The target was a cupin type-2 domain-containing protein from Burkholderiales.

Target sequence: MSLPHLASGQIASVLPLGARLDQTATQALFKEGPLEVMRLVLKAGKHVPPHAVDGPMTVQCLEGEVRVRVDGSERQLHQGDLLYLGPCVRYDVTAVSDASVLVTMVLPGSR

Starting nanobody, numbered sequentially along the chain: EVQLLESGGGEVQPGGSLRLSCAASGFTFSDYAMSWYRQAPGKQREWVSYILPSGSTGYAESVKGRFTISRDNAKNTLYLQMSSLRAEDTAVYYCAKDLGRSGYPEFPELIDVWGQGTLVTVKP

Predicted complex (target, then binder):
């Protein structure tokens, strides 16, 4: 079940969910034209299989700790860290602890 | 309106192969992430595989090396080639369209439209 997308002008908080992580589902915050923003909620040990998207993107760790493998090397993101990925860069994400991350993508093509 | 119509299910012996198809209409197919899910009797629907517009693919560990997802953008069709089938693969298989163009279709909360499902039965 999808949660409602934000309307233009509406505010969503991206503060850590804390204890509510176990009760909160992954959510698309909004998708408008080429811009997509979502919060992924990841239980410790969750592996998100490799992705590569046609546009630039960021992964921002909102809470907890995640490991991101990019171009054969690993890096760890902690709360507040932001990772930029250029178009078509292949990456995967593994949650080291219960975590949530904010993903922002600019996707070329329609709209 | 968006429609997803699965086909290709059926009965198969262990070790056998099947190819599932999903005919898509009502949206610009090539712009969207697509995935397969499955639901065995009495269990929750689980993610099987995704393919992004970029061509990037991912697979659940239980099917990696045995299943191959692909898409034919000219025919607006998503495919799942299944091989080395096992009894635990018995399930209704669903084609799924992501809410966005290239999100994370392995998260069911982000799925916009589900197909009606096609049954795959692997005989004991």
């Amino acid at each position: 079940m999808s949660l409602p997308h934000l309307a233009s002008g509406q505010i969503a908080s991206v503060l850590p969910l804390g204890a509510r992580l176990d009760q909160t589902a992954t959510q698309a915050l909004f998708k408008e034209g080429p811009l997509e923003v979502m919060r992924l909620v990841l239980k410790a040990g969750k592996h998100v299989p490799p992705h590569a998207v046609d546009g630039p993107m960021t992964v921002q760790c909102l809470e907890g700790e995640v490991r991101v493998r990019v171009d054969g090397s690993e890096r760890q993101l902690h709360q507040g860290d932001l990772l930029y990925l250029g178009p078509c860069v292949r990456y995967d994400v593994t949650a080291v602890s219960d975590a949530s991350v904010l993903v922002t993508m600019v996707l070329p093509g329609s709209r | 309106e968006v429609q997803l119509l699965e086909s290709g299910g059926g009965e198969v012996q262990p070790g056998g192969s099947l190819r599932l198809s999903c005919a898509a209409s009502g949206f610009t197919f090539s712009d969207y992430a697509m995935s397969w899910y499955r639901q065995a009797p009495g269990k929750q629907r689980e993610w099987v595989s995704y393919i992004l517009p970029s061509g990037s693919t991912g697979y659940a560990e239980s099917v990696k090396g045995r299943f191959t997802i692909s898409r034919d953008n000219a025919k607006n069709t998503l495919y799942l080639q299944m091989s080395s089938l096992r009894a635990e693969d018995t399930a209704v298989y669903y084609c799924a369209k992501d809410l966005g163009r290239s999100g994370y279709p392995e998260f069911p909360e982000l799925i916009d439209v589900w197909g009606q499902g096609t049954l795959v039965t692997v005989k004991p």

All structures and binding outcomes described here were computed predictions, not laboratory measurements.

## Step 1: F107L

Consider F107L, in the binder's CDR3 loop, where Phe107 lay against target Thr26, Leu40, Leu42, Lys46 and Val48. Predicted affinity was lowered relative to the starting design, which remained the template, the best design so far. Leu107 could not be placed reliably, but a smaller side chain probably covered this largely nonpolar patch less well.

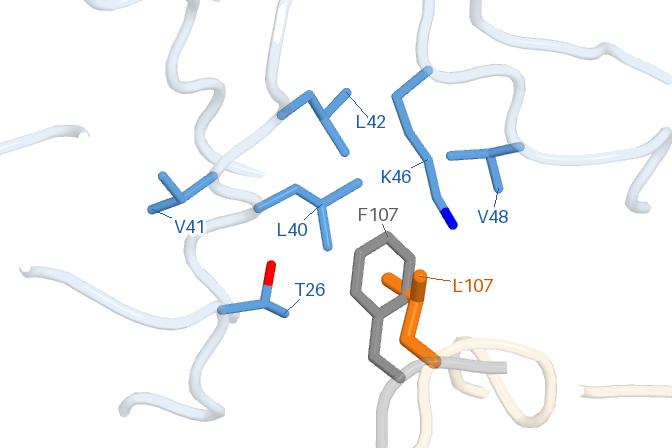
F107L, with the old side chain in gray, the new one in orange, and target residues including Thr26, Leu40 and Val48 in blue. Each close-up shows one of several predicted models, with close polar atoms joined by dashes; the discussion ignores those that don't recur across predictions.

## Step 2: D98S

D98S replaced a CDR3 aspartate that formed a salt bridge with target Lys31. The variant was predicted to bind more tightly and became the template. Ser98 made no steady contact and binder Leu99 left Lys31, while binder Tyr104 reached target Met105. These contacts did not readily explain the gain.

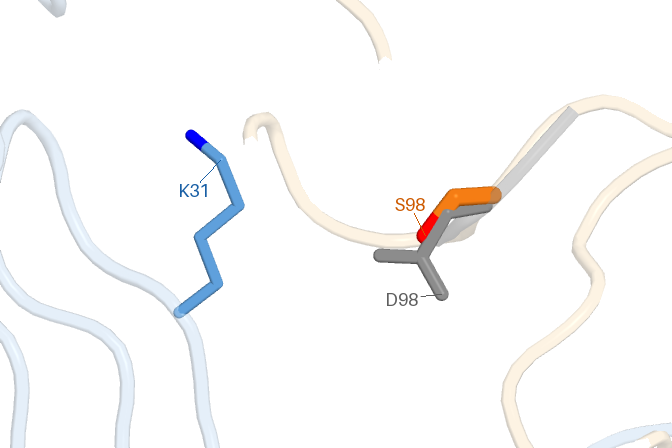
D98S beside target Lys31.

## Step 3: Y50R, S54A and L99D

Y50R and S54A altered CDR2, and L99D altered CDR3. Tyr50 had touched target His51 and hydrogen-bonded to the Pro50 backbone, Ser54 had bonded to the backbone of target Ala52, and Leu99 had grazed target His5, Ala28 and Lys31. The predicted effect on affinity was beneficial, and all three changes were kept.

Arg50 bonded to target His51 and the Pro49 and Pro50 backbones, whereas Ala54 held no steady contact. Asp99 gained a hydrogen bond to His5 and a salt bridge with Lys31. An acid plausibly suited these polar neighbours, although its contribution was not isolated.

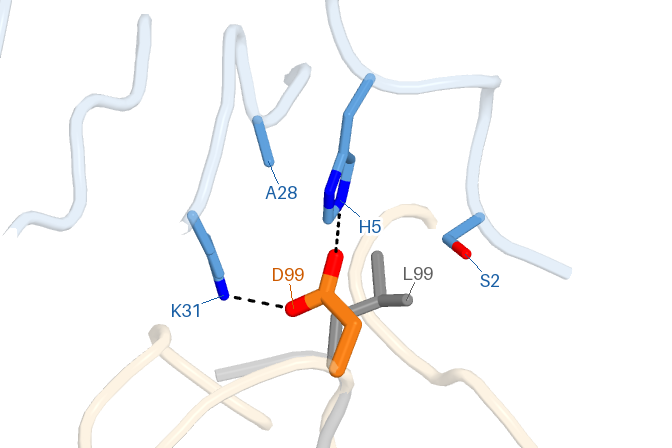
L99D among target Ser2, His5, Ala28 and Lys31.

## Step 4: L52N, S102L and E109T

Binder Leu52 had rested on target His51, and binder Glu109 on target Ala25 and Thr26, while Ser102 in CDR3 only skimmed the surface. Once L52N, S102L and E109T were made, binding was expected to stay about level, and the template was retained. Asn52 and Thr109 bonded to the target backbone at Ala52 and Thr26, respectively, and Leu102 met target Val53 and Leu107. Gains and losses may have cancelled.

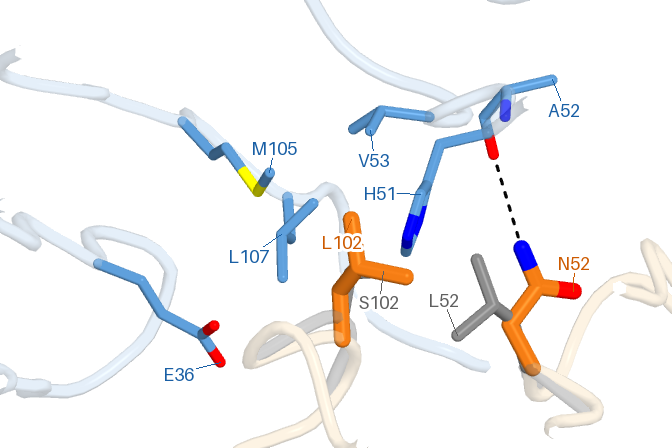
S102L and L52N near target His51, Ala52, Val53 and Leu107.

## Step 5: P53T and G58D

P53T and G58D changed two CDR2 residues with no lasting target contact. Together they raised predicted affinity, giving a new template. Thr53 touched target Ser110, and Asp58 lay against target His51 while forming a salt bridge with target Arg90. Recruiting unused positions, one with a complementary charge, probably helped, though replacing proline and glycine could also have reshaped the loop.

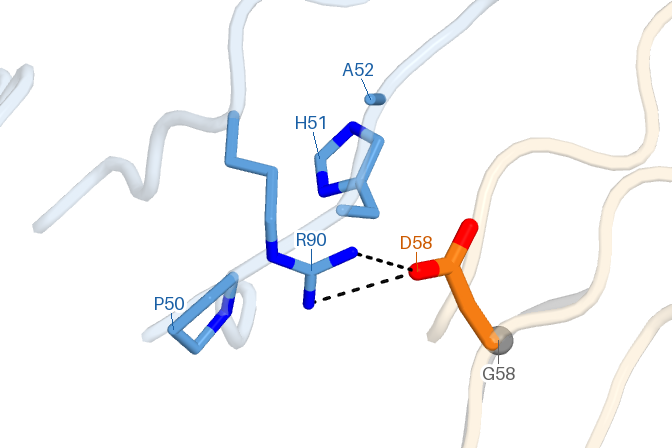
G58D near target His51 and Arg90, with the old binder laid onto the new pose.

## Step 6: E106I and L110Y

E106I and L110Y both fell in CDR3. Glu106 had touched target Pro49 and held target Lys46 by a salt bridge and a backbone hydrogen bond; Leu110 had covered target Thr26, Gln27 and Ala28. Modelled binding was far looser, and the template stood.

Ile106 kept only Pro49, and Tyr110 shifted to target Ala25 and Thr26. Either the lost hold on Lys46 or a poor fit of the larger ring could have been responsible.

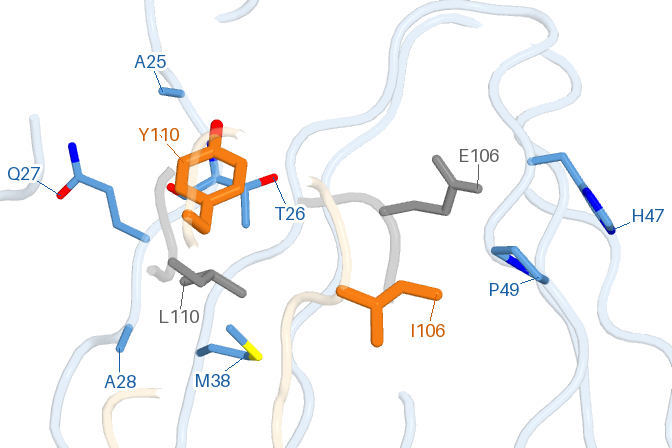
L110Y and E106I with target Ala25 to Ala28 and Pro49.

## Step 7: A54R and D112T

A54R in CDR2 and D112T in CDR3 changed peripheral residues: Ala54 had brushed target Asp54, Gly109 and Arg111, and Asp112 had brushed target Met1 and Ser2. Essentially no effect on affinity was expected, and neither change was kept. Arg54 reached target Pro108 and bonded to the Gly109 backbone, while Thr112 found no steady partner. Contacts with this possibly mobile end of the target may have been worth little.

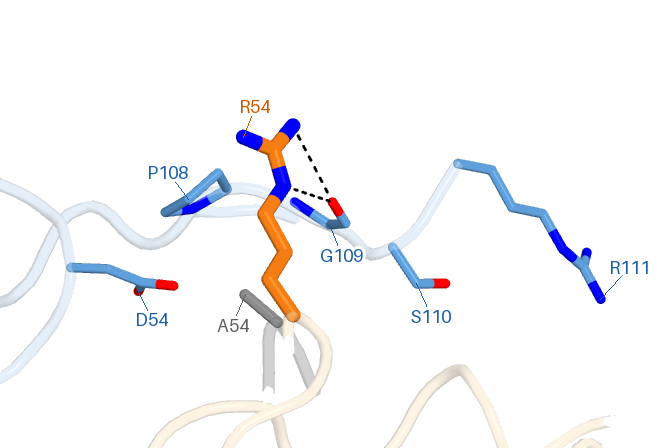
A54R beside target Asp54 and Pro108 to Arg111.

## Step 8: S56V and R101L

Ser56 in CDR2 had scarcely reached target Asp54. Arg101 in CDR3 had lain against target Gly33, Pro34 and Leu107 to Gly109, hydrogen-bonding to the backbones of Gly33 and Leu107. With S56V and R101L in place, binding was expected to decrease sharply, so both were dropped.

Val56 leaned on Asp54. Leu101 still nestled against the target and kept the main-chain bond to target Glu36, but its side chain could donate no hydrogen bonds. That loss was a plausible cause, although S56V may have contributed.

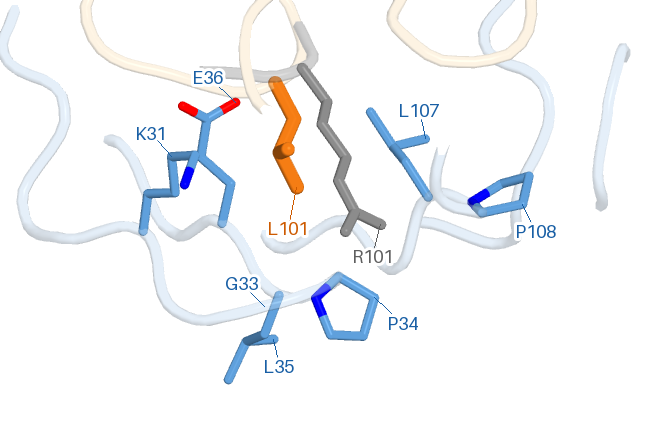
R101L among target Gly33, Pro34, Glu36 and Leu107.

## Step 9: D99H and R101I

Consider next D99H with R101I. Binder Asp99 had bonded to target Ser2 and His5 and paired with target Lys31, while Arg101 bridged two target loops. Predicted affinity was greatly lowered, leaving the template unchanged.

His99 preserved the hydrogen bonds but not the salt bridge. Ile101 touched target Met105 and Leu107 without arginine's side-chain bonds. Added nonpolar contact apparently could not replace what these charged groups supplied.

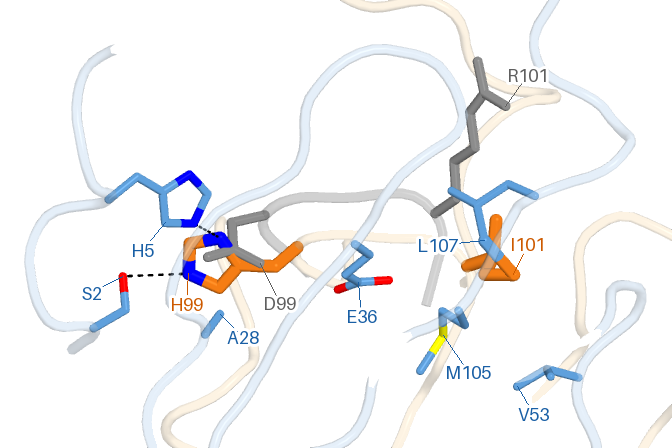
R101I and D99H with target Ser2, His5, Met105 and Leu107.

## Step 10: D99A, S102F and F107M

D99A, S102F and F107M all altered CDR3. Asp99 had paired with target Lys31, Ser102 by now hydrogen-bonded to target Lys31 and Glu36, and Phe107 covered the patch around target Leu40. The variant was predicted to bind far more loosely and was set aside.

Ala99 lacked the salt bridge, Phe102 exchanged hydrogen bonds for nonpolar contacts, and Met107 reached only target Thr26 and Leu40. Any of these losses could have mattered.

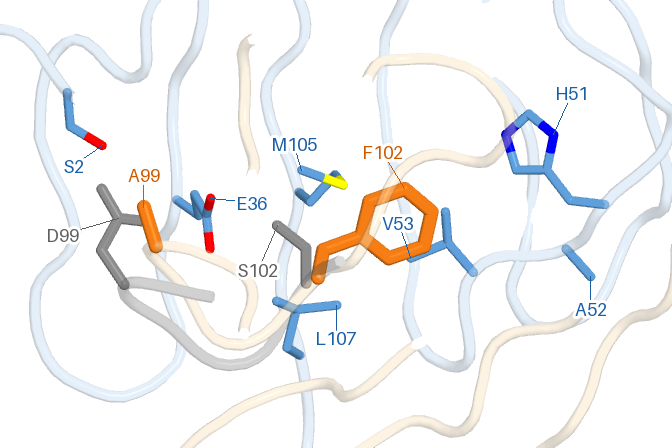
S102F and D99A with target Ser2, Glu36, Val53 and Met105.

## Step 11: S102N

S102N changed only the binder serine that bonded to target Lys31 and Glu36 and touched target Met105. The computed effect on affinity was strongly detrimental, and serine stayed.

Asn102 kept its main-chain bond to Glu36 and its contact with Met105, but the side-chain bonds vanished, as did the salt bridge from binder Glu106 to target Lys46. The longer amide probably could not reproduce the hydroxyl's geometry. Leucine may have been tolerated in step 4 because serine had not yet formed these bonds.

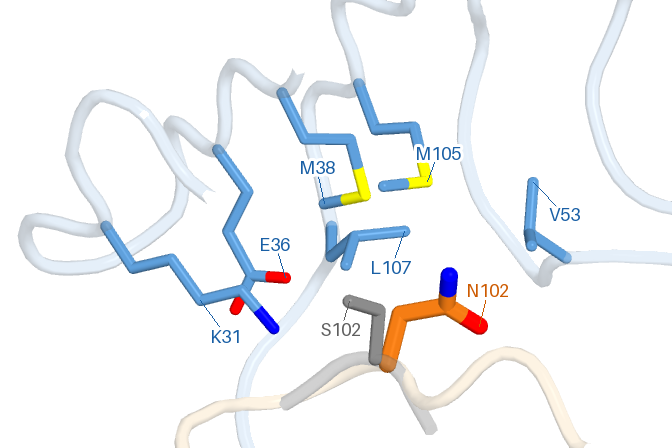
S102N beside target Lys31, Glu36 and Met105.

## Step 12: R50Y

Binder Arg50 lay against target His51 and bonded to the Ala52 backbone. Once R50Y restored the starting tyrosine, binding was expected to decrease, so arginine was retained. Tyr50 kept the bond but left His51. Binder Asp58 also lost His51, and framework Trp47 lost target Pro49, suggesting that arginine helped seat its neighbours.

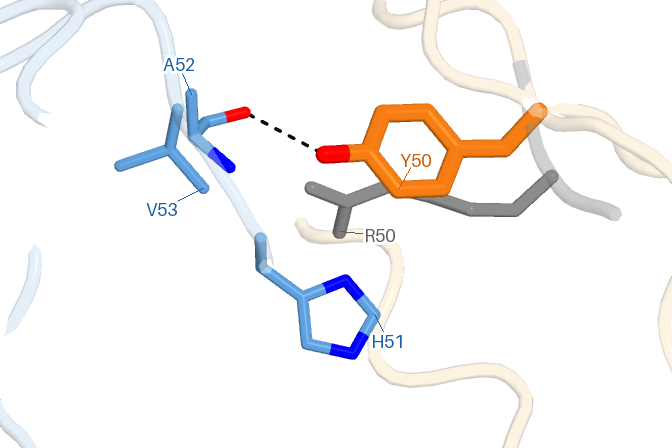
R50Y beside target His51, Ala52 and Val53.

## Step 13: S30Y and R101N

S30Y changed a CDR1 residue that grazed target Ser110, and R101N replaced the arginine spanning target Gly33 and Leu107. Predicted affinity was lowered relative to the template, which was kept.

Tyr30 remained marginal. Asn101 bonded to target Lys31 and the Gly33 backbone but not to Leu107, and binder Asp99 and Ser102 lost their bonds to Lys31. The shorter side chain may have competed with them for that lysine.

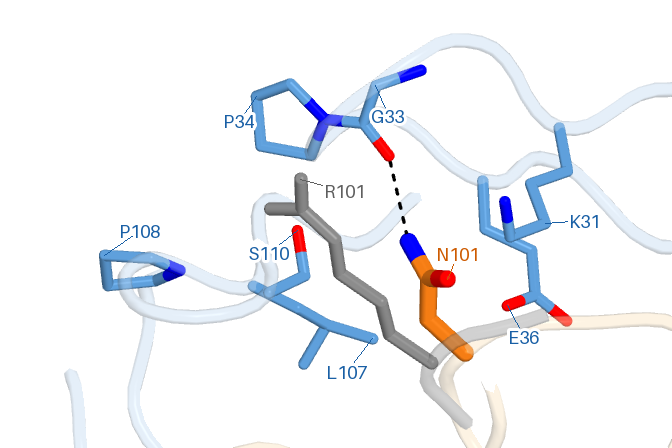
R101N among target Lys31, Gly33, Glu36 and Leu107.

## Step 14: T53N, D58S and G100T

Before T53N, D58S and G100T, binder Thr53 had touched target Ser110, Asp58 had engaged target His51 and Arg90, and Gly100 in CDR3 had skimmed target Lys31 and Glu36. Modelled binding was much looser, and none of the changes was carried forward.

None of the new residues made firm contact, and binder Arg50 lost its hold on target His51 and Ala52. Removing the Arg90 salt bridge was a likely contributor, but was not tested alone.

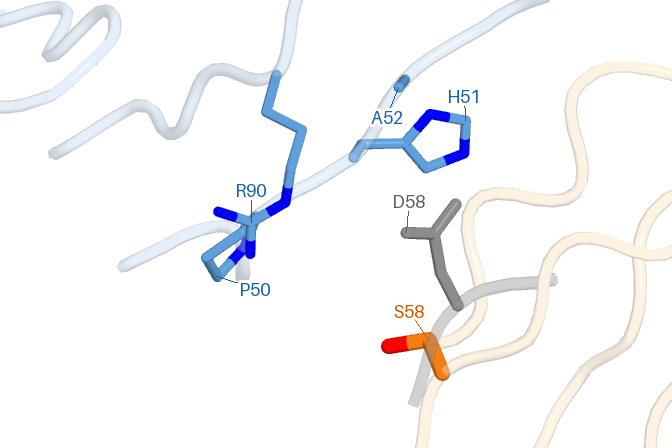
D58S near target Pro50, His51 and Arg90.

## Step 15: Y104V

Y104V replaced a CDR3 tyrosine that lay against target Met38, Leu40, Val48 and His51 and hydrogen-bonded to target Tyr91. The predicted effect on affinity was beneficial, and the variant became the template.

Val104 touched only Met38. Binder Pro105 gained target Pro49, while binder Glu106 lost its salt bridge. The contacts did not account for the improvement; perhaps the smaller residue let the loop settle with less strain.

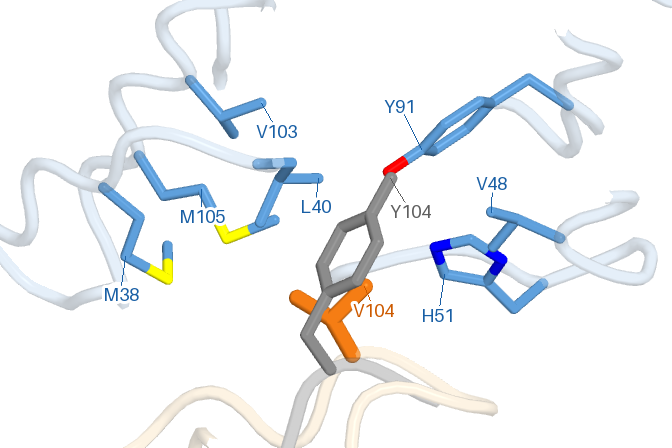
Y104V among target Met38, Leu40, Val48, His51 and Tyr91.

## Step 16: R101N

In the new template, binder Arg101 still bonded to the target backbone at Gly33 and Leu107. When R101N was made alone, binding was expected to decrease greatly, and the change was not kept. Asn101 again bonded to target Lys31 and lost the bond to Leu107, while binder Asp99 lost its salt bridge. Arginine's reach thus seemed to matter as well as its polarity.

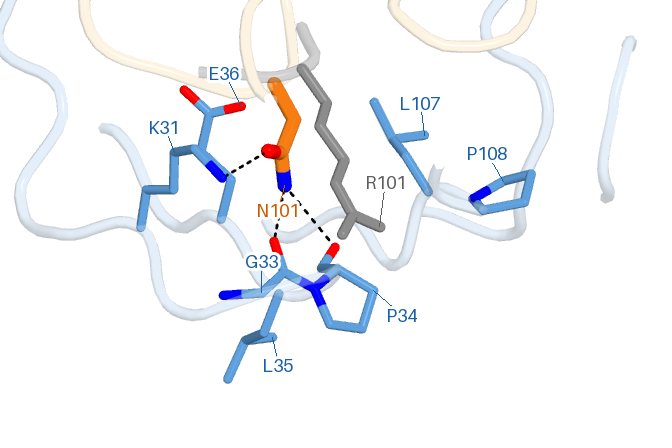
R101N with target Lys31, Gly33, Pro34 and Leu107.

## The resulting design

The best design came from step 15 and carried Y50R, P53T, S54A, G58D, D98S, L99D and Y104V. It was predicted to bind far better than the start, with a confidently modelled interface.

Final sequence: EVQLLESGGGEVQPGGSLRLSCAASGFTFSDYAMSWYRQAPGKQREWVSRILTAGSTDYAESVKGRFTISRDNAKNTLYLQMSSLRAEDTAVYYCAKSDGRSGVPEFPELIDVWGQGTLVTVKP

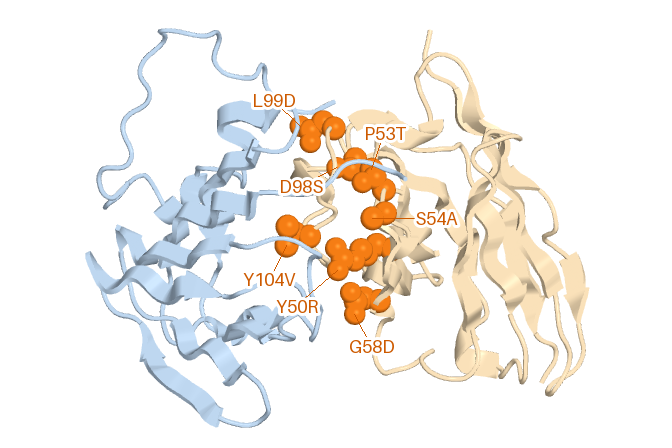
The final complex, with the target in pale blue, the binder in pale orange, and side chains that differ from the start as orange spheres.

## What the target wanted from a binder

In CDR3, the predictions favored a precise polar network: an acid at 99 for target Lys31 and His5, arginine at 101 to span two target loops, and serine at 102 for target Lys31 and Glu36. They also favored phenylalanine at 107 over the patch around target Leu40, serine over aspartate at 98, and valine over tyrosine at 104, despite tyrosine's wider contacts. Binder Glu106 and Leu110 were supported only as a pair.

In CDR2, they favored arginine at 50 against target His51 and, on evidence from combined changes, threonine at 53 with an acid at 58 facing target Arg90. Extra peripheral contacts brought no evident gain. The changes to avoid, by these predictions, were shorter neutral residues at 101, smaller nonaromatic ones at 107, and larger ones at 102 once its hydrogen bonds had formed.